Tuning a minibinder against a Fibrobacter DUF551 protein

The target is a DUF551 domain-containing protein from an unclassified Fibrobacter: MAIELHHLHPSHDDELTRLKSRIAELERMDTEHTLQIAKMNGYIHHLEEERRWRKCCEGLPSKGQRVLFLAKYKTDKVREWIGDFRHIDGMEIGFAVFYASTPGWGCEFLIDEVIGWMPLPSAPKED

The starting minibinder has 65 residues: MRVRFVIRSKDGRKRVEIVEDEEGFLFLNYYEDGRLLRQVYLSKNRSEATLRRVAEAFARKKGLL

A model of the two together, with the target as the first chain:
């Protein structure tokens, strides 16, 4: 009396092949996510650079550029001003100012009175 | 308020002034037809040479000189 019950077991090679394929798929997904994270980090850094306060010794705005800037008017507290960067042309090129728009009048600040500046934020892009 | 320096156009319509307030703060004021159009805050402790250079540069840009 002899009964053969053996041949119904699947090969471990078939399972290894399936597992290797799944591992490869997961590795491709991990690679894609890693690249996407790197792109997002680069974009975050770009946004942070757009929104940091810049010192005039690091660089000045372009002529006519709209800016947000920090300055103290007389004995008032330091505050944010919205305006643009202007050149006072003439005999001396070194006279440039930040113009602050205020209701009813404008006030300009010499570069050495400006604690920091940044470009005004870009408008949201339309899809 | 004390006027430190004045430049006037020949036609009398334009004026650039350097003024000092009671606390010693300095300003450049620009007028057209008696209206204050521009004011530059110059802070304190500016040399007379610097004040003259700023006033003259502004005046040239506005056509007074």
């Amino acid at each position: 009396m002899a009964i053969e019950l053996h041949h119904l077991h699947p090969s471990h090679d078939d399972e290894l092949t399936r597992l290797k394929s799944r591992i490869a798929e997961l590795e491709r997904m991990d690679t894609e996510h890693t690249l996407q994270i790197a792109k997002m980090n680069g974009y975050i850094h770009h946004l942070e650079e757009e929104r940091r306060w810049r010192k005039c010794c690091e660089g000045l705005p372009s002529k006519g550029q709209r800016v947000l800037f920090l300055a103290k008017y007389k004995t008032d507290k330091v505050r944010e001003w919205i305006g643009d960067f202007r050149h006072i042309d003439g005999m001396e090129i070194g006279f440039a100012v930040f113009y602050a728009s205020t209701p009813g009048w404008g006030c300009e600040f010499l570069i050495d009175e400006v604690i920091g500046w940044m470009p005004l934020p870009s408008a949201p892009k339309e899809d | 308020m004390r006027v430190r320096f004045v430049i006037r156009s020949k036609d009398g319509r334009k004026r650039v002034e350097i003024v000092e307030d009671e606390e010693g703060f300095l300003f450049l004021n620009y007028y057209e037809d008696g209206r204050l159009l521009r004011q530059v805050y110059l802070s304190k402790n500016r040399s007379e040479a610097t004040l003259r250079r700023v006033a003259e540069a502004f005046a040239r840009k506005k056509g007074l000189l």

The site includes the target's strand from Gly104 to Phe109, a loop carrying Tyr73, Lys74 and Thr75, and a mix of hydrophobic side chains (Met91, Ile93, Phe98, Leu110) and acidic ones (Asp89, Glu108, Glu113). All structures and outcomes here are computed rather than measured, so real binding may differ. Each trial mutates the parent, meaning the best design so far.

Trial 1 is V54R, and the predicted interaction with the target benefits greatly. The starting binder has no reliable placement, so there are no old contacts to compare. Arg54, on the binder's helix, lies against the target's Ile88 and Met91 and forms a salt bridge with Glu108. Arginine probably suits this mixed patch because its long stem covers hydrophobic surface while its tip reaches the acid. This becomes the parent.

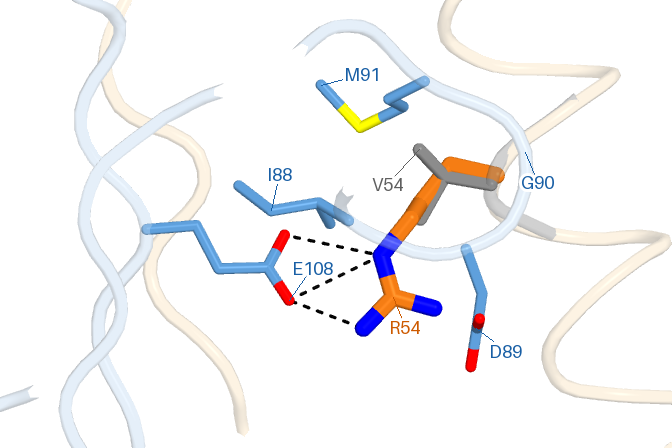
V54R near target Ile88, Met91 and Glu108, with the old binder laid onto the new pose; the old side chain is gray, the new one orange and target residues blue. In every panel, a dashed line is a polar contact in that particular model; the text goes by what most predictions agree on, which may be fewer bonds.

In trial 2, the binder with D21E is predicted to underperform the parent. Either acid, on the binder's second strand, pairs with target Lys74, and binder Arg46 even gains a salt bridge to Glu113. The contacts don't explain the loss. Asp21 stays.

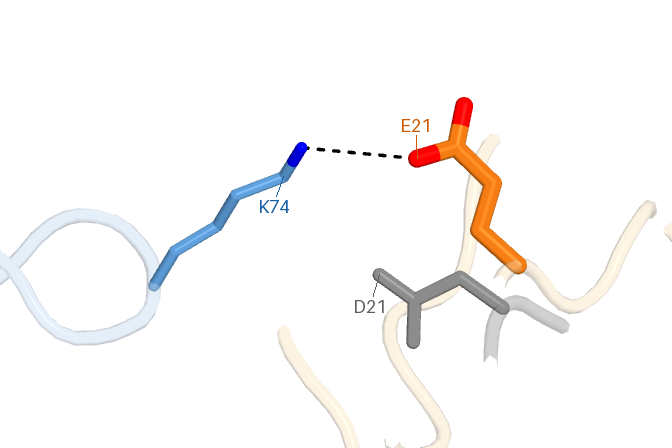
D21E beside target Lys74.

Trial 3, Q39H, gives a modelled interface about as good as the parent's. Both residues, on the binder's fourth strand, touch target Trp105 and make backbone hydrogen bonds with Gly104 and Gly106. That pairing needs no particular side chain, which may explain the tolerance. The parent is unchanged.

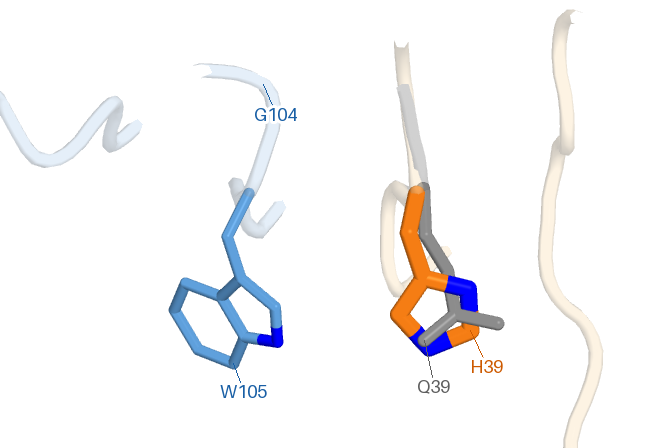
Q39H beside target Gly104 and Trp105.

Trial 4, F27R/R46E, is one to drop, with far worse predicted binding. In the parent, Phe27 on the third strand rests against target Lys74, and the loop residue Arg46 against target Met91 and Leu110. The variant cannot be placed with confidence. A positive charge near Lys74 and a negative one near the target's acids could both repel, but their effects can't be separated.

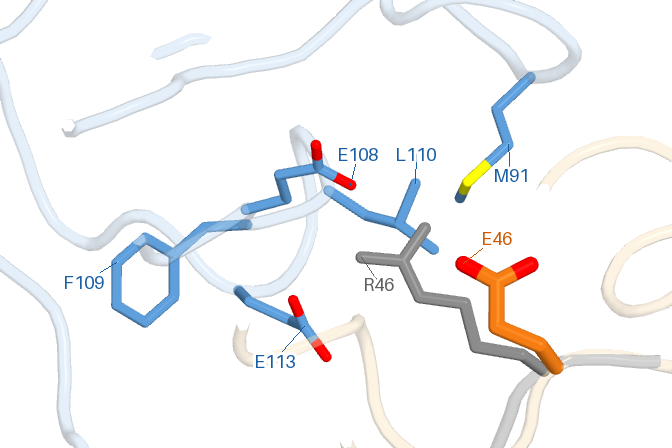
R46E, with the variant laid onto the parent's pose, near target Met91, Glu108, Leu110 and Glu113.

With F25Y/R46K in trial 5, the computed interaction suffers badly. Phe25, on the binder's third strand, touches target Lys74 and Thr75, whereas tyrosine keeps only Lys74. Binder Lys46 loses Met91 and only grazes Leu110. The charge is preserved, so lost packing at either position is a plausible cause.

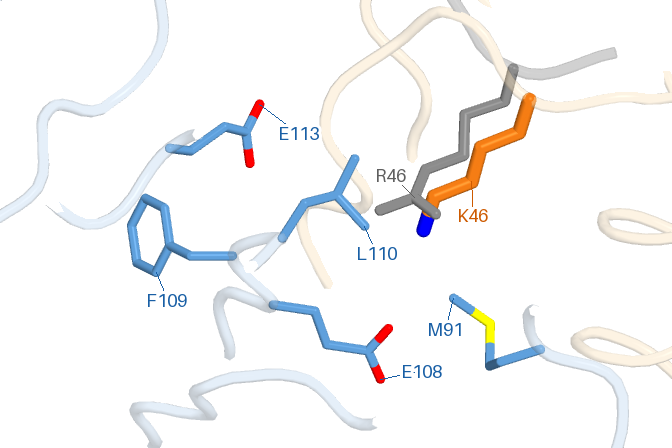
R46K near target Met91, Leu110 and Glu113.

Trial 6 is F25H alone, which is expected to fall far short of the parent. Histidine stays against target Lys74 and hydrogen bonds to its backbone, but loses Thr75. An extra hydrogen bond evidently doesn't guarantee a better prediction.

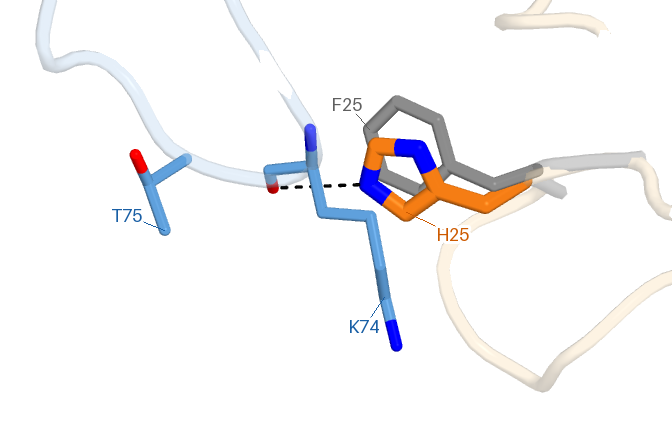
F25H beside target Lys74 and Thr75.

For R38Y/V40I, trial 7, the modelled interface is better than the parent's. Both positions are on the binder's fourth strand. Tyr38 keeps arginine's contact with target Gly104 and adds Phe98, while Ile40 sits against Glu108 as valine did. More hydrophobic coverage may be what helps, though neither mutation can take the credit alone. Both are carried forward.

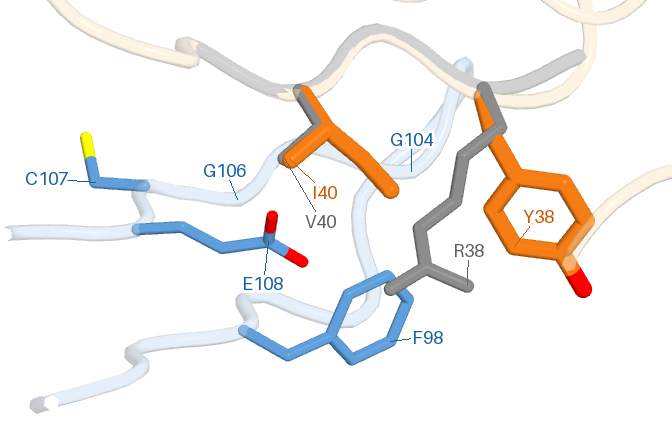
R38Y/V40I near target Phe98, Gly104 and Glu108.

Trial 8, F25D, brings no real gain or loss in predicted binding. Aspartate touches target Lys74 and gives up Thr75, so losing Thr75 can't by itself explain the histidine result. Perhaps a negative charge near the lysine compensates, although no salt bridge appears and the parent has since changed. Phe25 stays.

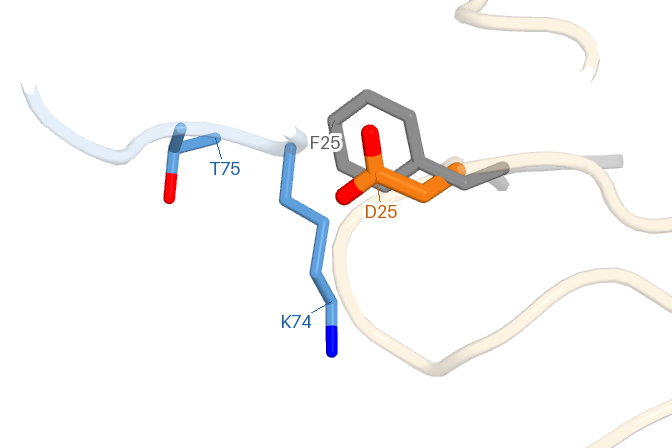
F25D beside target Lys74 and Thr75.

Trial 9 is T50F, and the predicted interaction benefits. Thr50, on the binder's helix, hardly reaches target Gly90 and Met91, whereas phenylalanine settles onto Met91 and Ile93. The larger ring probably covers hydrophobic surface that threonine leaves open. Binder Arg46 also trades its Met91 contact for a hydrogen bond to the Ile93 backbone, and binder Arg60 gains a salt bridge with Asp89. This is the new parent.

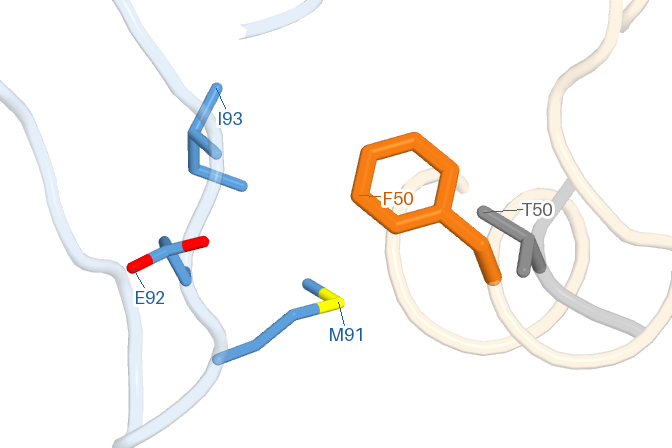
T50F near target Met91, Glu92 and Ile93.

In trial 10, the L37W/I40S binder is predicted to bind less well than the parent. On the fourth strand, Trp37 loses leucine's backbone hydrogen bond to target Gly104. Binder Ile40, which in this parent touches Phe98 and Glu108, gives way to a serine that meets only Gly106. Weaker strand pairing, thinner packing or both could be responsible.

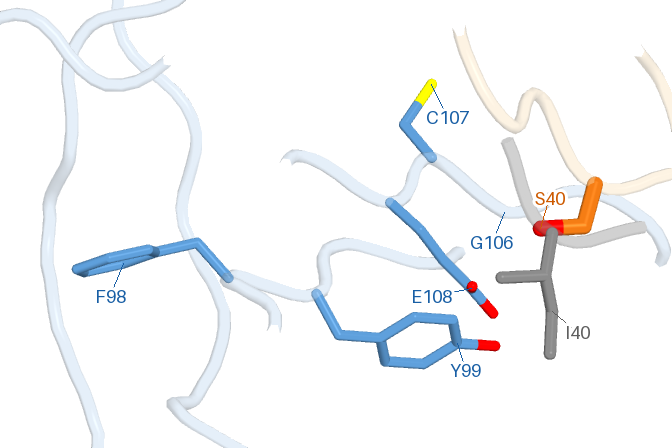
I40S near target Phe98, Gly106 and Glu108.

Trial 11, I40E, gives a computed interface far worse than the parent's. Glutamate loses target Phe98 and puts its negative charge close to target Glu108. Together with the serine variant, this suggests that the position wants a hydrophobic side chain, and that an acid adds repulsion to the lost packing.

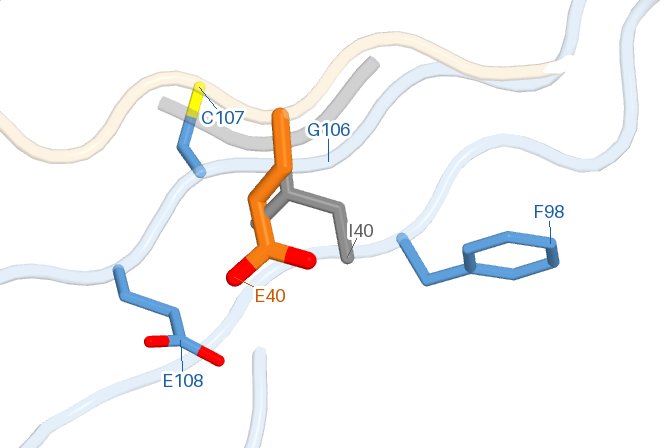
I40E near target Phe98, Gly106 and Glu108.

Trial 12, L42H, is a drop, as it is expected to bind far worse. Both side chains, on the binder's fourth strand, lie against target Glu108, but the variant loses the contacts of binder Arg46 and Phe50 with Ile93, and of Arg60 with Asp89. The polar ring may disturb how the binder's loop and helix sit.

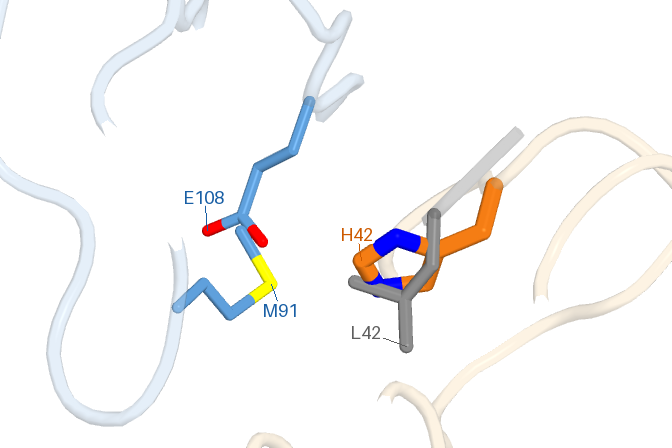
L42H near target Met91 and Glu108.

With Y41I/R46V in trial 13, the modelled interaction suffers. Tyr41, on the binder's fourth strand, touches target Tyr73, Lys74, Cys107 and Phe109 and hydrogen bonds to the Lys74 backbone. Isoleucine keeps the strand pairing and picks up Trp105, but loses Lys74 and Phe109. Binder Val46 keeps Leu110 without arginine's hydrogen bonds to the Ile93 and Glu108 backbones. Both replacements are shorter and lack a polar tip, so either could be at fault.

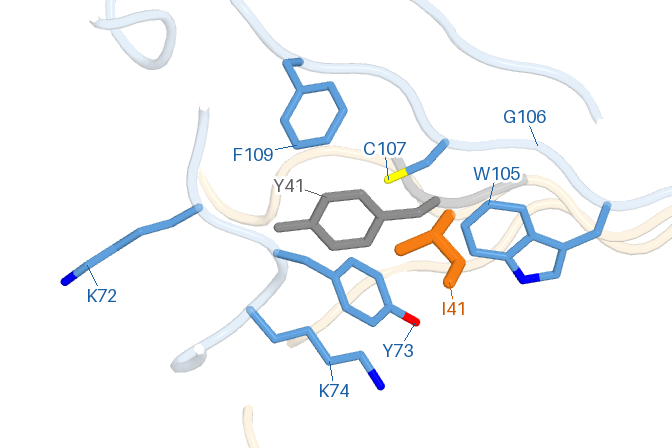
Y41I among target Tyr73, Lys74, Trp105, Cys107 and Phe109.

In trial 14, the binder with L42I/R53E is predicted to underperform the parent by a wide margin. Ile42 only brushes target Glu108, where leucine sat against it. On the helix, Glu53 keeps arginine's contact with target Met91 and adds hydrogen bonds to the Glu92 and Ile93 backbones, but approaches the negative charge of Glu92. The binder shifts and loses a backbone bond to Gly104. Repulsion or the altered branching at position 42 might drive this.

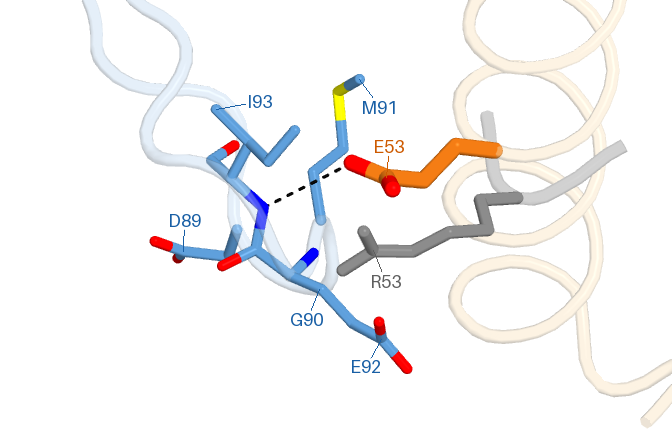
R53E near target Met91, Glu92 and Ile93.

For R54Y, trial 15, the predicted interface is far worse than the parent's. Tyrosine gives up target Met91 and the Glu108 salt bridge, landing on Phe95 and Leu110 as the binder moves. With the valine comparison, this suggests that arginine's charge and reach help hold the binder in place.

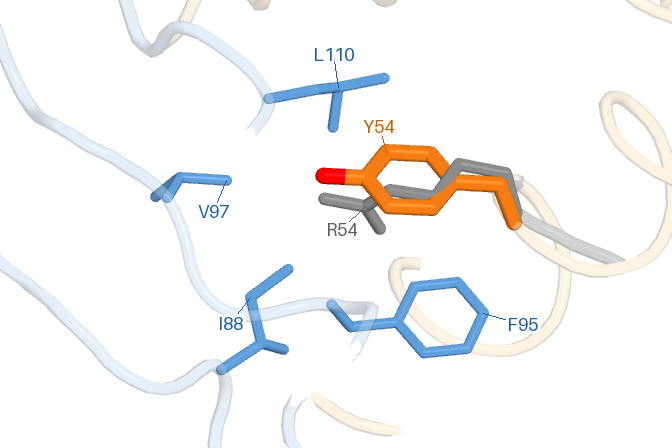
R54Y, with the old binder laid onto the new pose, near target Ile88, Phe95 and Leu110.

Trial 16, K44W/R46Y, is discarded, with much weaker computed binding. Position 44, in a binder loop, scarcely meets the target as either residue. Binder Tyr46 keeps Leu110 and adds Phe95, but lacks arginine's hydrogen bonds to the target backbone, and binder Leu37 comes unpaired from Gly104. The added aromatic bulk apparently doesn't make up for those bonds.

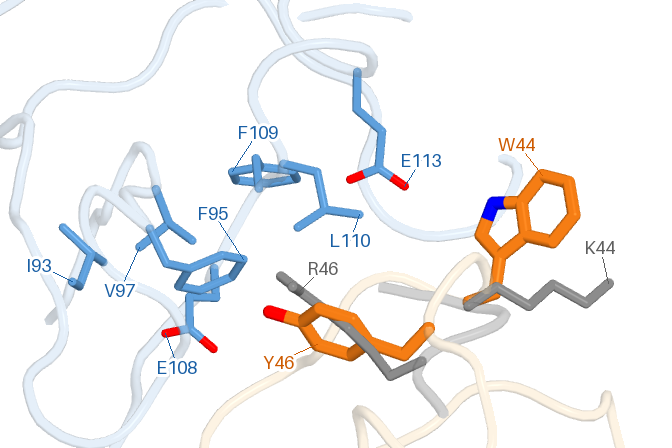
K44W/R46Y near target Ile93, Phe95, Leu110 and Glu113.

Trial 17 is L36V, and the predicted interaction is essentially unaffected. Leu36, on the binder's fourth strand, leans on target Pro103, which the shorter valine hardly reaches. That contact seems to matter little, and the parent stays.

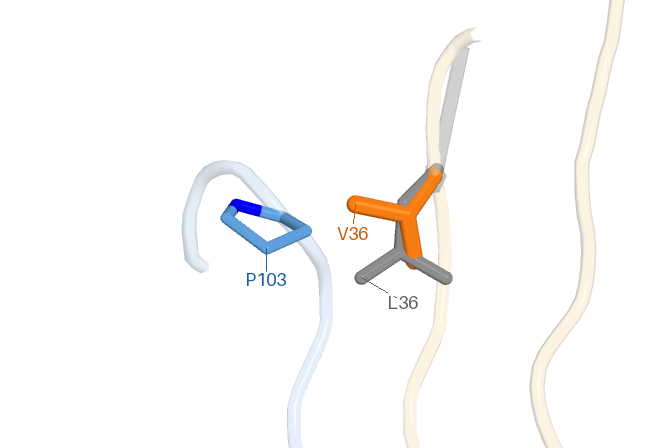
L36V beside target Pro103.

The best design overall is R38Y/V40I/T50F/V54R, with a confidently modelled interface and far better predicted binding than the start: MRVRFVIRSKDGRKRVEIVEDEEGFLFLNYYEDGRLLYQIYLSKNRSEAFLRRRAEAFARKKGLL

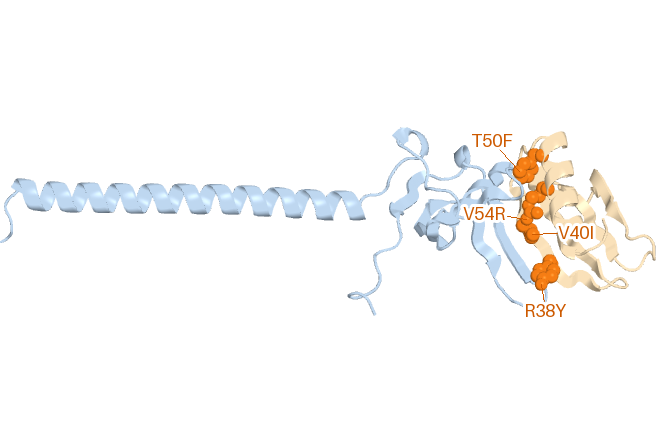
The final complex, with the target pale blue, the binder pale orange and the side chains of R38Y/V40I/T50F/V54R as orange spheres.

The predictions favor a binder strand that pairs with target Gly104, Gly106 and Glu108 through the backbone of positions 37, 39 and 41. Along it they favor hydrophobic Ile40 and Leu42, plus Tyr38 and Tyr41, though the evidence for both tyrosines comes from paired mutations. On the helix they favor Arg54, long and positive, reaching target Glu108, and a large hydrophobic Phe50 over Met91 and Ile93. Binder Arg46 looks worth keeping for its bonds to the target backbone, although it is never replaced alone. Near target Lys74, nothing tried beats the binder's Asp21 and Phe25, while positions 36 and 39 tolerate modest changes.

The predictions argue against histidine at binder positions 25 or 42, against giving up the Arg54 salt bridge or the strand pairing, and against placing acids next to target Glu108 and possibly Glu92.